Nanobody design against a Brevibacillus minor capsid protein

The target is a minor capsid protein from Brevibacillus, or possibly one domain of it, and the binder is a 116-residue nanobody. The structures and binding effects described here are computational predictions, not measurements.

Target sequence: MNFKDYVAQDTRLVFFNPDEFGEIHHVGGRDICIVIDHEELTRRKANTTNPDDGIHDAEILFYAKREDFAGRPAIDGFLTMDGKQYRVTSVQEDAFSYTIALAATRS

Starting nanobody: EVQLVESGGGQVETGGSLRLSCQASGSTSSIDEMAWFRQRPGKEREFVATISVKYDITTYGSSVKGRFTISRDNAKSTVYLQMNSLKPEDTAVYYCYANVLFVASWGQGTQVTVSS

A model of the two together, with the target as the first chain:
């Protein structure tokens, strides 16, 4: 059972708990609890056949509670995480969470 | 809703300085982060600097770090961009940005022109 299945089975209170699986990160000017999933990003990169799918250049993939957002994050939108600026390259959504991929900005 | 109005743009010589201001109005107590972006003609909008409202944590684009300083006046819901040691490459329309729970608001932009 993967992360998405746990969230769909309403176990997110444990998953997004900083004493369990989540970690507090400074994101978009706010401190929120997220889960960074390096293994899933690696798996998606291995399975992509489309270099423009938002995964190819991604450096971070993370899960966040929908309640921490006013709405769906925009593709190609900007997001600061822990003092570094990123571009949002992929957003997936379920009933209670977002899965967000970030690529570094080139300035 | 948040409305943003930039001011302070203009023409300046290479090596000169300019200060941009952005006044926020509307639901300003909800703003998490304010920033400056810029866009040269024919290019995509690029990040310049950001400041978190609660913590005053600042982040800069690599091309402006050390030359530009972002700051704010919380009482006036205003963010500033002090631009020093200006170069012709800094010529662009500068846009103010505000973030409320990851929803962006943008200003109309102000032109900065750096002559050689």
């Amino acid at each position: 059972m993967n992360f998405k299945d746990y969230v769909a089975q309403d176990t997110r209170l444990v998953f997004f708990n900083p004493d369990e699986f989540g970690e507090i990160h400074h994101v978009g000017g706010r401190d929120i609890c997220i889960v960074i999933d390096h293994e899933e990003l690696t798996r998606r990169k291995a399975n992509t056949t489309n270099p423009d799918d938002g995964i190819h250049d991604a450096e971070i993939l993370f899960y966040a509670k929908r309640e921490d957002f006013a709405g769906r994050p925009a593709i190609d939108g900007f997001l600061t995480m822990d003092g570094k600026q990123y571009r949002v390259t992929s957003v997936q959504e379920d009933a209670f969470s977002y899965t967000i991929a970030l690529a570094a900005t080139r300035s | 809703e948040v409305q943003l109005v930039e001011s302070g743009g203009g023409q300046v010589e290479t090596g000169g300085s300019l200060r941009l201001s952005c006044q926020a109005s509307g639901s300003t107590s909800s703003i998490d982060e304010m920033a400056w972006f810029r866009q040269r003609p024919g290019k995509e909008r690029e990040f310049v600097a950001t400041i978190s409202v609660k913590y005053d944590i600042t982040t800069y684009g690599s091309s402006v770090k050390g030359r530009f300083t972002i700051s704010r006046d919380n009482a006036k819901s205003t963010v500033y961009l002090q631009m020093n040691s200006l170069k012709p490459e800094d010529t662009a329309v500068y846009y103010c940005y505000a973030n409320v729970l990851f929803v962006a608001s943008w200003g109309q932009g102000t032109q900065v022109t750096v002559s050689s």

Numbering is sequential along each chain and follows no antibody scheme. The site takes in the target's strands and turn from His26 to Ile32, a helix and loop around Asp68 to Ala70, and the stretch from Phe78 to Gln85. At the start, the binder's CDR1 lies against Gly28, Gly29, Arg30 and Thr80, its CDR2 against His26 and Asp31, and its CDR3 between Val27 and Phe69, while its framework touches Phe78 and Gln85. Every substitution is in the binder, and each candidate is compared with the parent sequence, the best design so far.

Candidate 1. Consider E33S with L101I: predicted affinity is sharply lowered relative to the parent sequence. The binder's Glu33 in CDR1 hydrogen-bonds to target Thr80, and Leu101 in CDR3 rests on target Arg30 and Ala70, bonding backbone to backbone with the latter. The variant cannot be placed reliably. Serine may be too short to reach Thr80, and β-branched isoleucine may crowd the backbone pairing. Neither is kept.

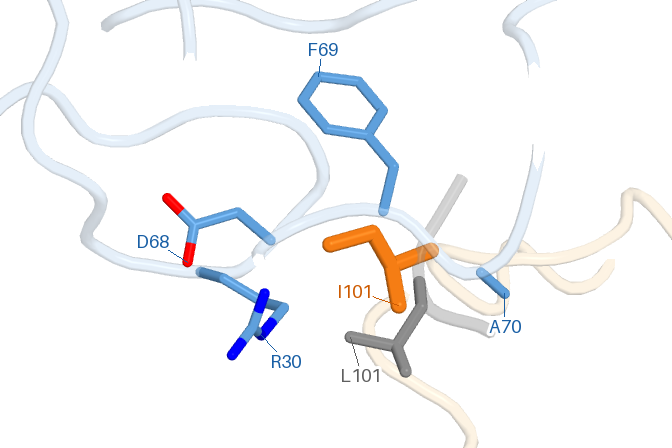
L101I laid onto the parent's pose near Arg30, Phe69 and Ala70, with the old side chain gray, the new one orange and target residues blue. Each close-up shows one of several predicted models, with close polar atoms joined by dashes; the text counts only contacts that most of the models share.

Candidate 2. If the binder is edited by Y97E and L101P, it is predicted to bind much less strongly. Tyr97 in CDR3 only grazes target Phe78 in the parent, and the variant finds no dependable position. Proline has no amide hydrogen and restricts the backbone, which could disrupt the pairing with target Ala70, though the new glutamate may also contribute. The parent stands.

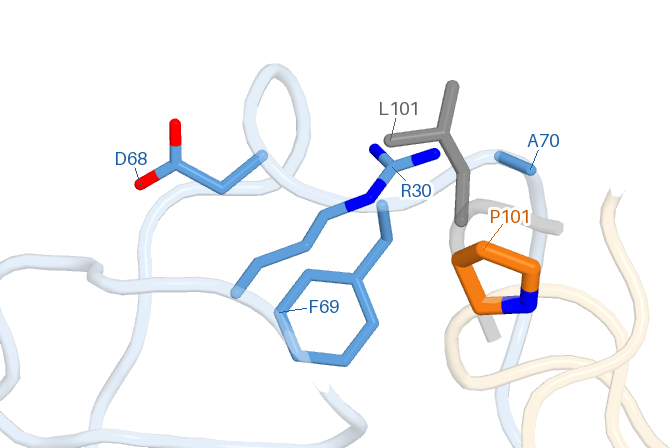
L101P beside target Arg30, Asp68, Phe69 and Ala70.

Candidate 3. D32E, E33P and F102W together appear in the model to impair binding severely, leaving no clear binding mode. In the parent, the binder's Asp32 forms a salt bridge with target Arg30, and Phe102 in CDR3 nestles among target Val27, Gly28, Ile32, Asp68, Phe69 and Leu79. Tryptophan may overfill that pocket, but glutamate also lengthens the acid and proline cannot make Glu33's side-chain bond. All are dropped.

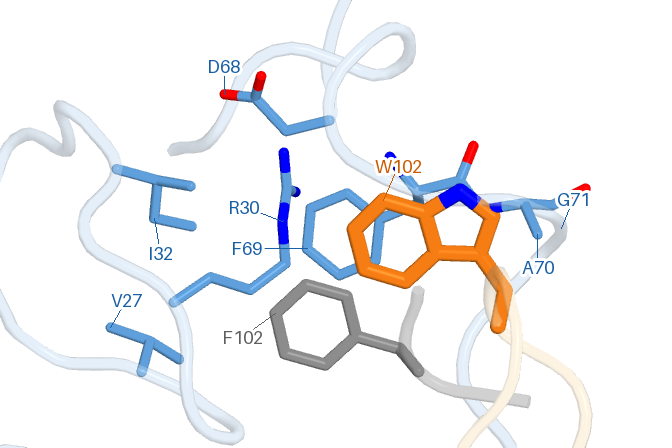
F102W laid onto the parent's pose among target Val27, Ile32, Asp68 and Phe69.

Candidate 4. The predicted interaction between the target and the E33D, L101M variant is essentially unaffected. The shorter Asp33 gives up target Thr80 and bonds to the Gly29 backbone instead. Met101 leaves target Arg30 to lie along Asp68, Phe69 and Ala70, keeping the backbone bond. These exchanges may roughly balance, and the parent is retained.

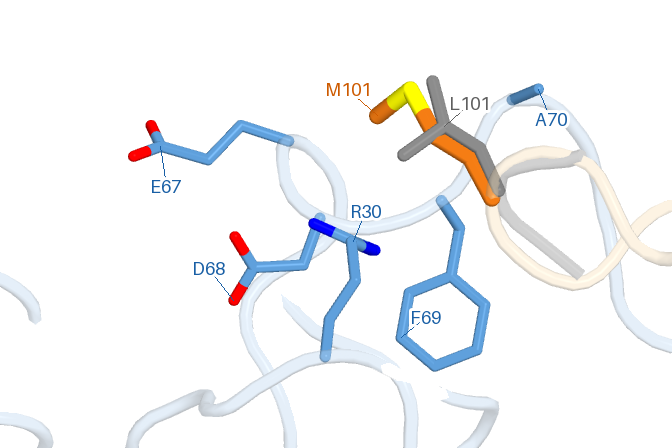
L101M with target Arg30 and Glu67 through Ala70.

Candidate 5. Once N99L and F102N are made, the modelled interaction is badly undermined, and the binder's placement becomes uncertain. Leucine cannot reproduce the hydrogen bond from Asn99 in CDR3 to the target's Gly28 backbone. Asparagine at 102 offers a small polar group to a largely hydrophobic pocket, a plausible cause that this pair does not isolate. Both are discarded.

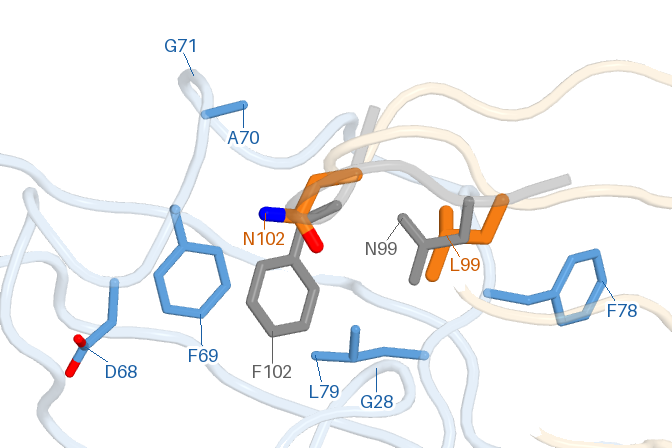
F102N and N99L near target Gly28, Phe69, Phe78 and Leu79.

Candidate 6. Modelling Y55W with F102Q suggests far poorer binding, with no trustworthy complex. The parent's Tyr55 in CDR2 leans on target His26 and hydrogen-bonds to Asp31, using a polar tip that tryptophan lacks. Every replacement of Phe102 so far accompanies a collapse, which points to a need for its ring, although none comes alone. The parent is unchanged.

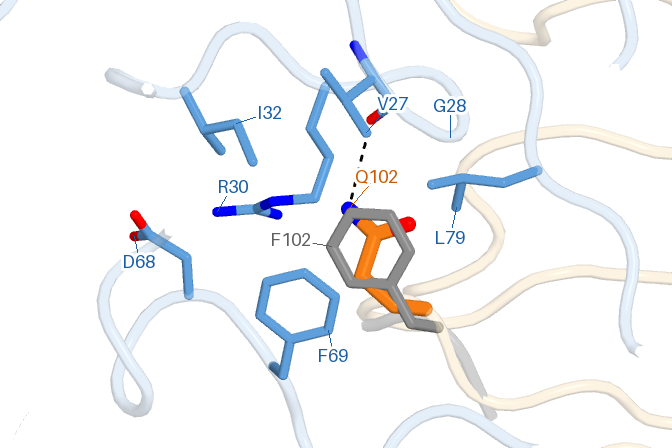
F102Q among target Val27, Ile32, Phe69 and Leu79.

Candidate 7. Consider Y55R with N99L: predicted affinity is raised. Arg55 keeps the contact with target His26 and forms a salt bridge with Asp31, while Leu99 trades its predecessor's hydrogen bond for packing on Gly28. The binder's Ser52 now bonds to His26, and Glu33 to the Gly29 backbone. Since Leu99 is tolerated here, F102N is the likelier problem in candidate 5. This variant becomes the parent sequence.

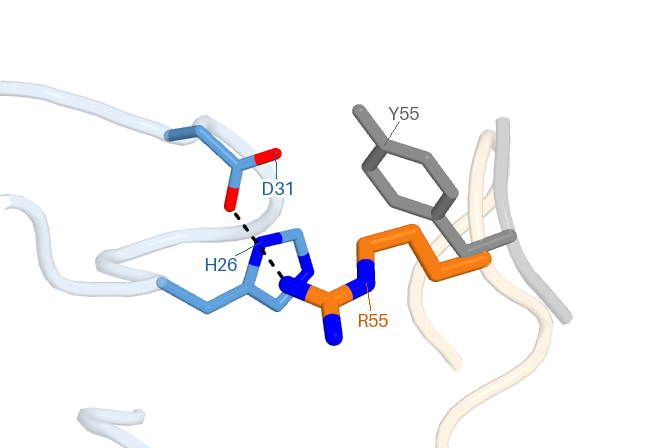
Y55R beside target His26 and Asp31.

Candidate 8. If D32H and T59W are introduced, the binder is expected to bind far less strongly, and its position cannot be established. Histidine removes the negative charge paired with target Arg30. Tryptophan puts a bulky ring where Thr59 in CDR2 bonds to the target's Gly83 backbone and touches Lys84. Either could be responsible, and neither is kept.

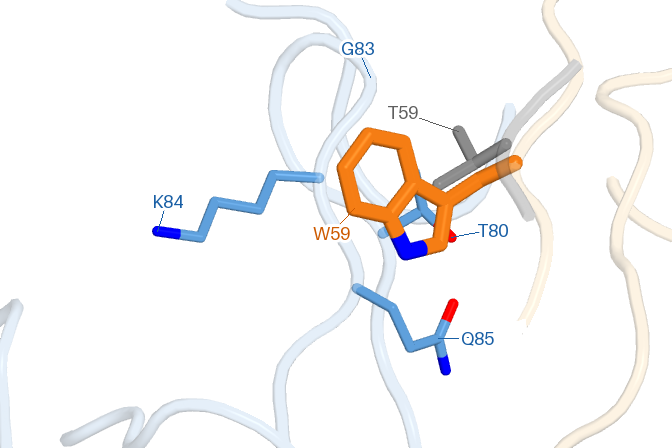
T59W near target Thr80, Gly83, Lys84 and Gln85.

Candidate 9. S52D, K54G and L101R appear in the model to improve binding. In CDR2, Asp52 keeps the hydrogen bond to target His26, and Gly54 removes a positive charge near target Arg30. Arg101 brings its own charge close to Arg30, but packs along it, Phe69 and Ala70, retains the backbone pairing and bonds to the Glu67 backbone, which may compensate. The binder's Tyr97 and Val103 gain packing on Phe78 and Gly71, respectively, while its Glu33 loses the bond to Gly29, Ile57 leaves His26 and Thr59 loses the bond to Gly83. All three substitutions are carried forward, with the credit undivided.

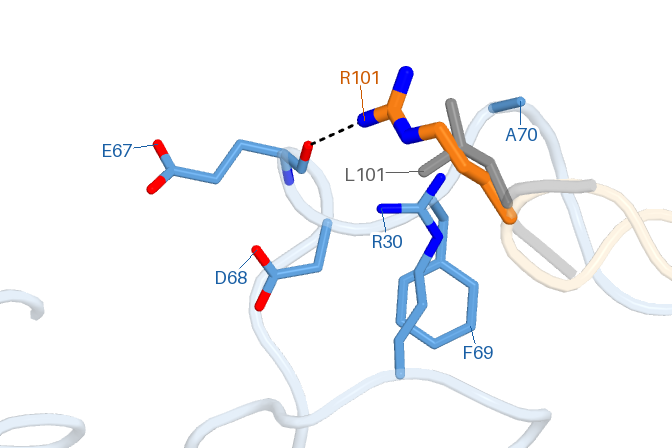
L101R with target Arg30, Glu67, Phe69 and Ala70.

Candidate 10. The predicted interaction between the target and the Y97F, L99F variant suffers. The parent's Tyr97 now packs on target Phe78 and bonds to its backbone, whereas Phe97, lacking the hydroxyl, makes no lasting contact. Phe99 reaches target Leu79 as well as Gly28, apparently without making up the loss. The parent stands.

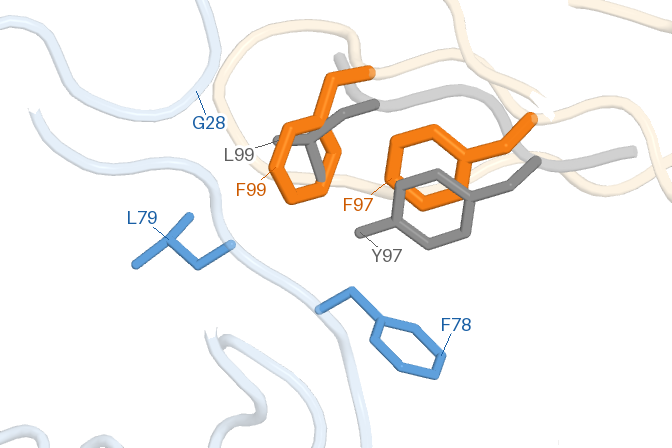
L99F and Y97F near target Gly28, Phe78 and Leu79.

Candidate 11. Once Y97D and V103Y are made, the computed interaction is weakened. Asp97 loses target Phe78, probably for want of reach. Tyr103 only brushes Ala70, where the compact valine sits against both Ala70 and Gly71. The binder's Arg101 gains a bond to the target's Phe69 backbone, but the pair is dropped.

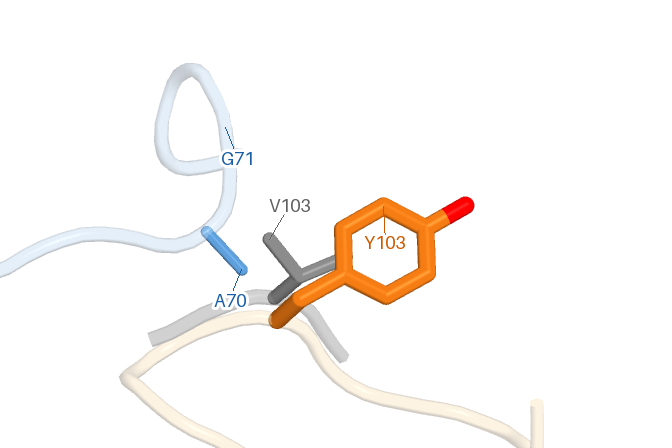
V103Y beside target Ala70 and Gly71.

Candidate 12. Modelling R55M with T59V suggests about the same binding. Met55 still packs on target His26 but cannot pair with Asp31, and Val59, like the threonine, hardly meets Gly83. The salt bridge therefore seems dispensable in this setting. The parent is retained.

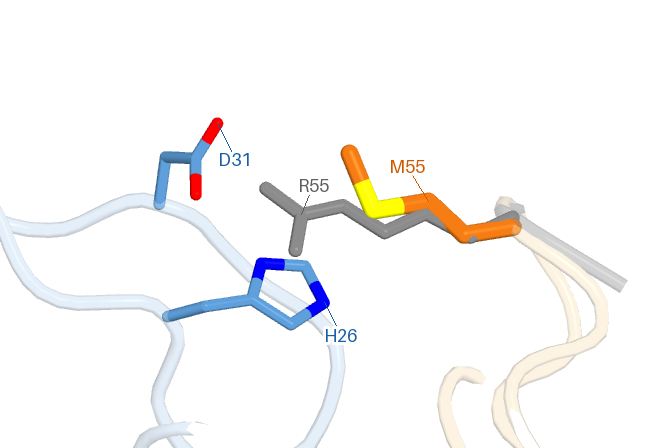
R55M beside target His26 and Asp31.

Candidate 13. Consider R55G, I57K and L99N: predicted affinity is lowered. Gly55 abandons both target His26 and Asp31, and position 57 has no persistent contact before or after. Asn99 restores the bond to the Gly28 backbone in place of leucine's packing, and the binder's Glu33 gains packing on Thr80. Losing the side chain at 55 is a likely cost, though it is not isolated. None is kept.

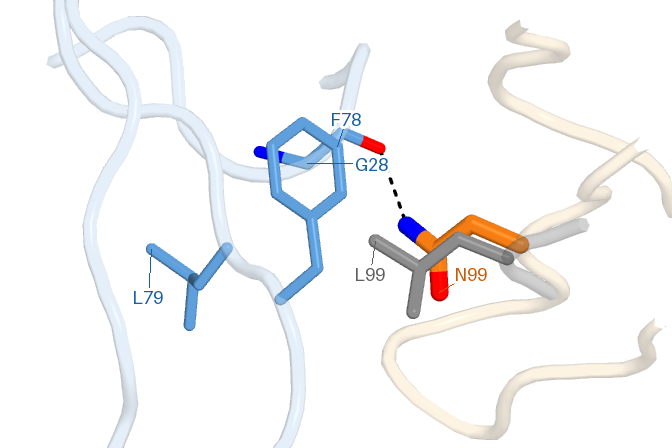
L99N near target Gly28, Phe78 and Leu79.

Candidate 14. If the binder carries S30E, E33S and R55M, it is predicted to bind less strongly. Its Ser30 in CDR1 only skims target Arg30, and Glu30 makes no stable contact despite the complementary charge. Ser33 loses the bond to Thr80, and Met55 again keeps only His26. Because R55M is tolerated in candidate 12, the CDR1 changes are more suspect, especially the shortening at 33. The parent stands.

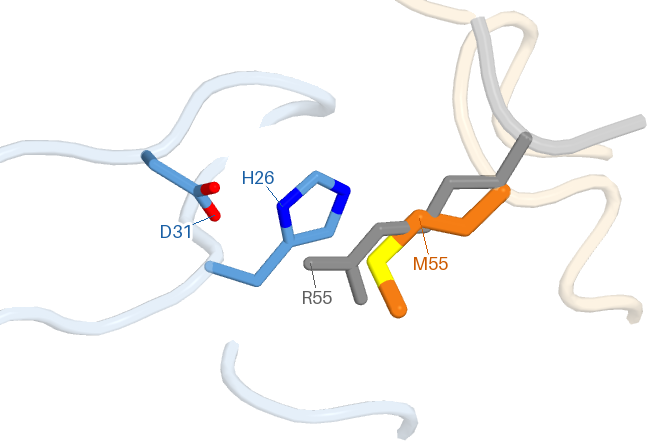
R55M with target His26 and Asp31.

Candidate 15. R55K and L99V appear in the model to impair binding. Lys55 packs on target His26 but, although positive, forms no salt bridge with Asp31. The shorter Val99 only grazes Gly28, Phe78 and Leu79. Since methionine also forgoes that bridge at little apparent cost, looser packing at 99 may matter more. Both are discarded.

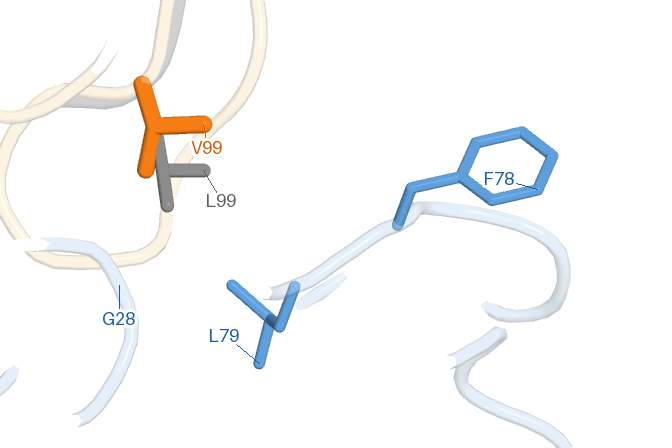
L99V near target Gly28, Phe78 and Leu79.

Candidate 16. The predicted interaction between the target and the I57T, A104G variant benefits. Neither position, in CDR2 and CDR3 respectively, holds a contact before or after, so direct contacts do not explain the gain. The binder's Glu33 adds bonds to the backbones of target Gly29 and Thr80 and packs on Thr80, perhaps because the loops settle differently. Both substitutions are kept.

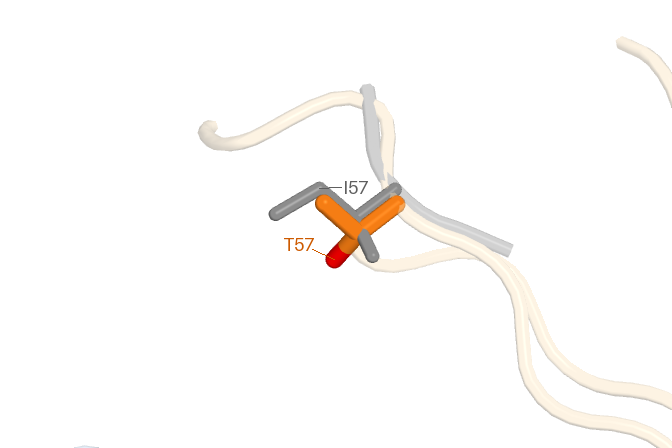
I57T, with no target residue close enough to be drawn.

The best design overall is candidate 16, which carries S52D, K54G, Y55R, I57T, N99L, L101R and A104G. It is predicted to bind far better than the start, with a confidently modelled interface.

Final sequence: EVQLVESGGGQVETGGSLRLSCQASGSTSSIDEMAWFRQRPGKEREFVATIDVGRDTTTYGSSVKGRFTISRDNAKSTVYLQMNSLKPEDTAVYYCYALVRFVGSWGQGTQVTVSS

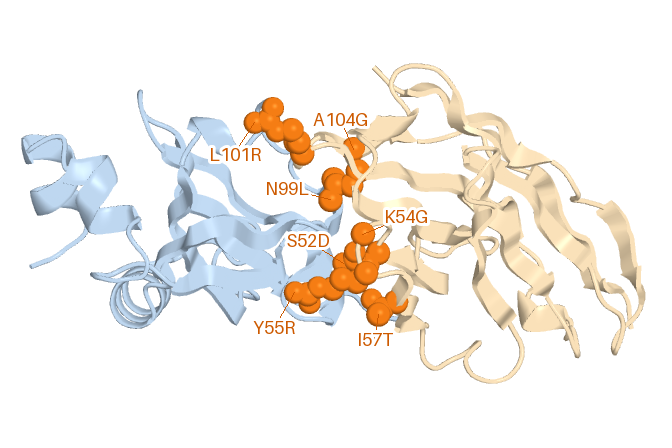
The final complex, with the target pale blue, the binder pale orange and side chains that differ from the start as orange spheres.

The predictions favor a CDR3 built around Phe102, seated among target Val27, Ile32 and Phe69. Beside it they favor a long, flexible residue at 101, such as arginine, that preserves the backbone pairing with Ala70, along with leucine at 99 against Gly28 and Leu79, a compact valine at 103, and Tyr97 with its hydroxyl available to the Phe78 backbone. In CDR1 they favor acids: Asp32 facing target Arg30, and Glu33 reaching Gly29 and Thr80. In CDR2 they favor a hydrogen-bonding residue at 52 and a long side chain at 55, both against target His26, with the salt bridge to Asp31 apparently optional. The binder's framework completes the interface, with Phe37 and Trp106 on target Phe78, Phe47 on Gln85, and Ser62 and Ser63 bonding to Ser107.

The predictions disfavor replacing the binder's Phe102, Asp32 or Tyr97, proline or isoleucine at 101, serine or proline at 33, glycine at 55, valine at 99, and bulky rings at 59 or 103. Each of these warnings comes from combined substitutions, so each remains an inference.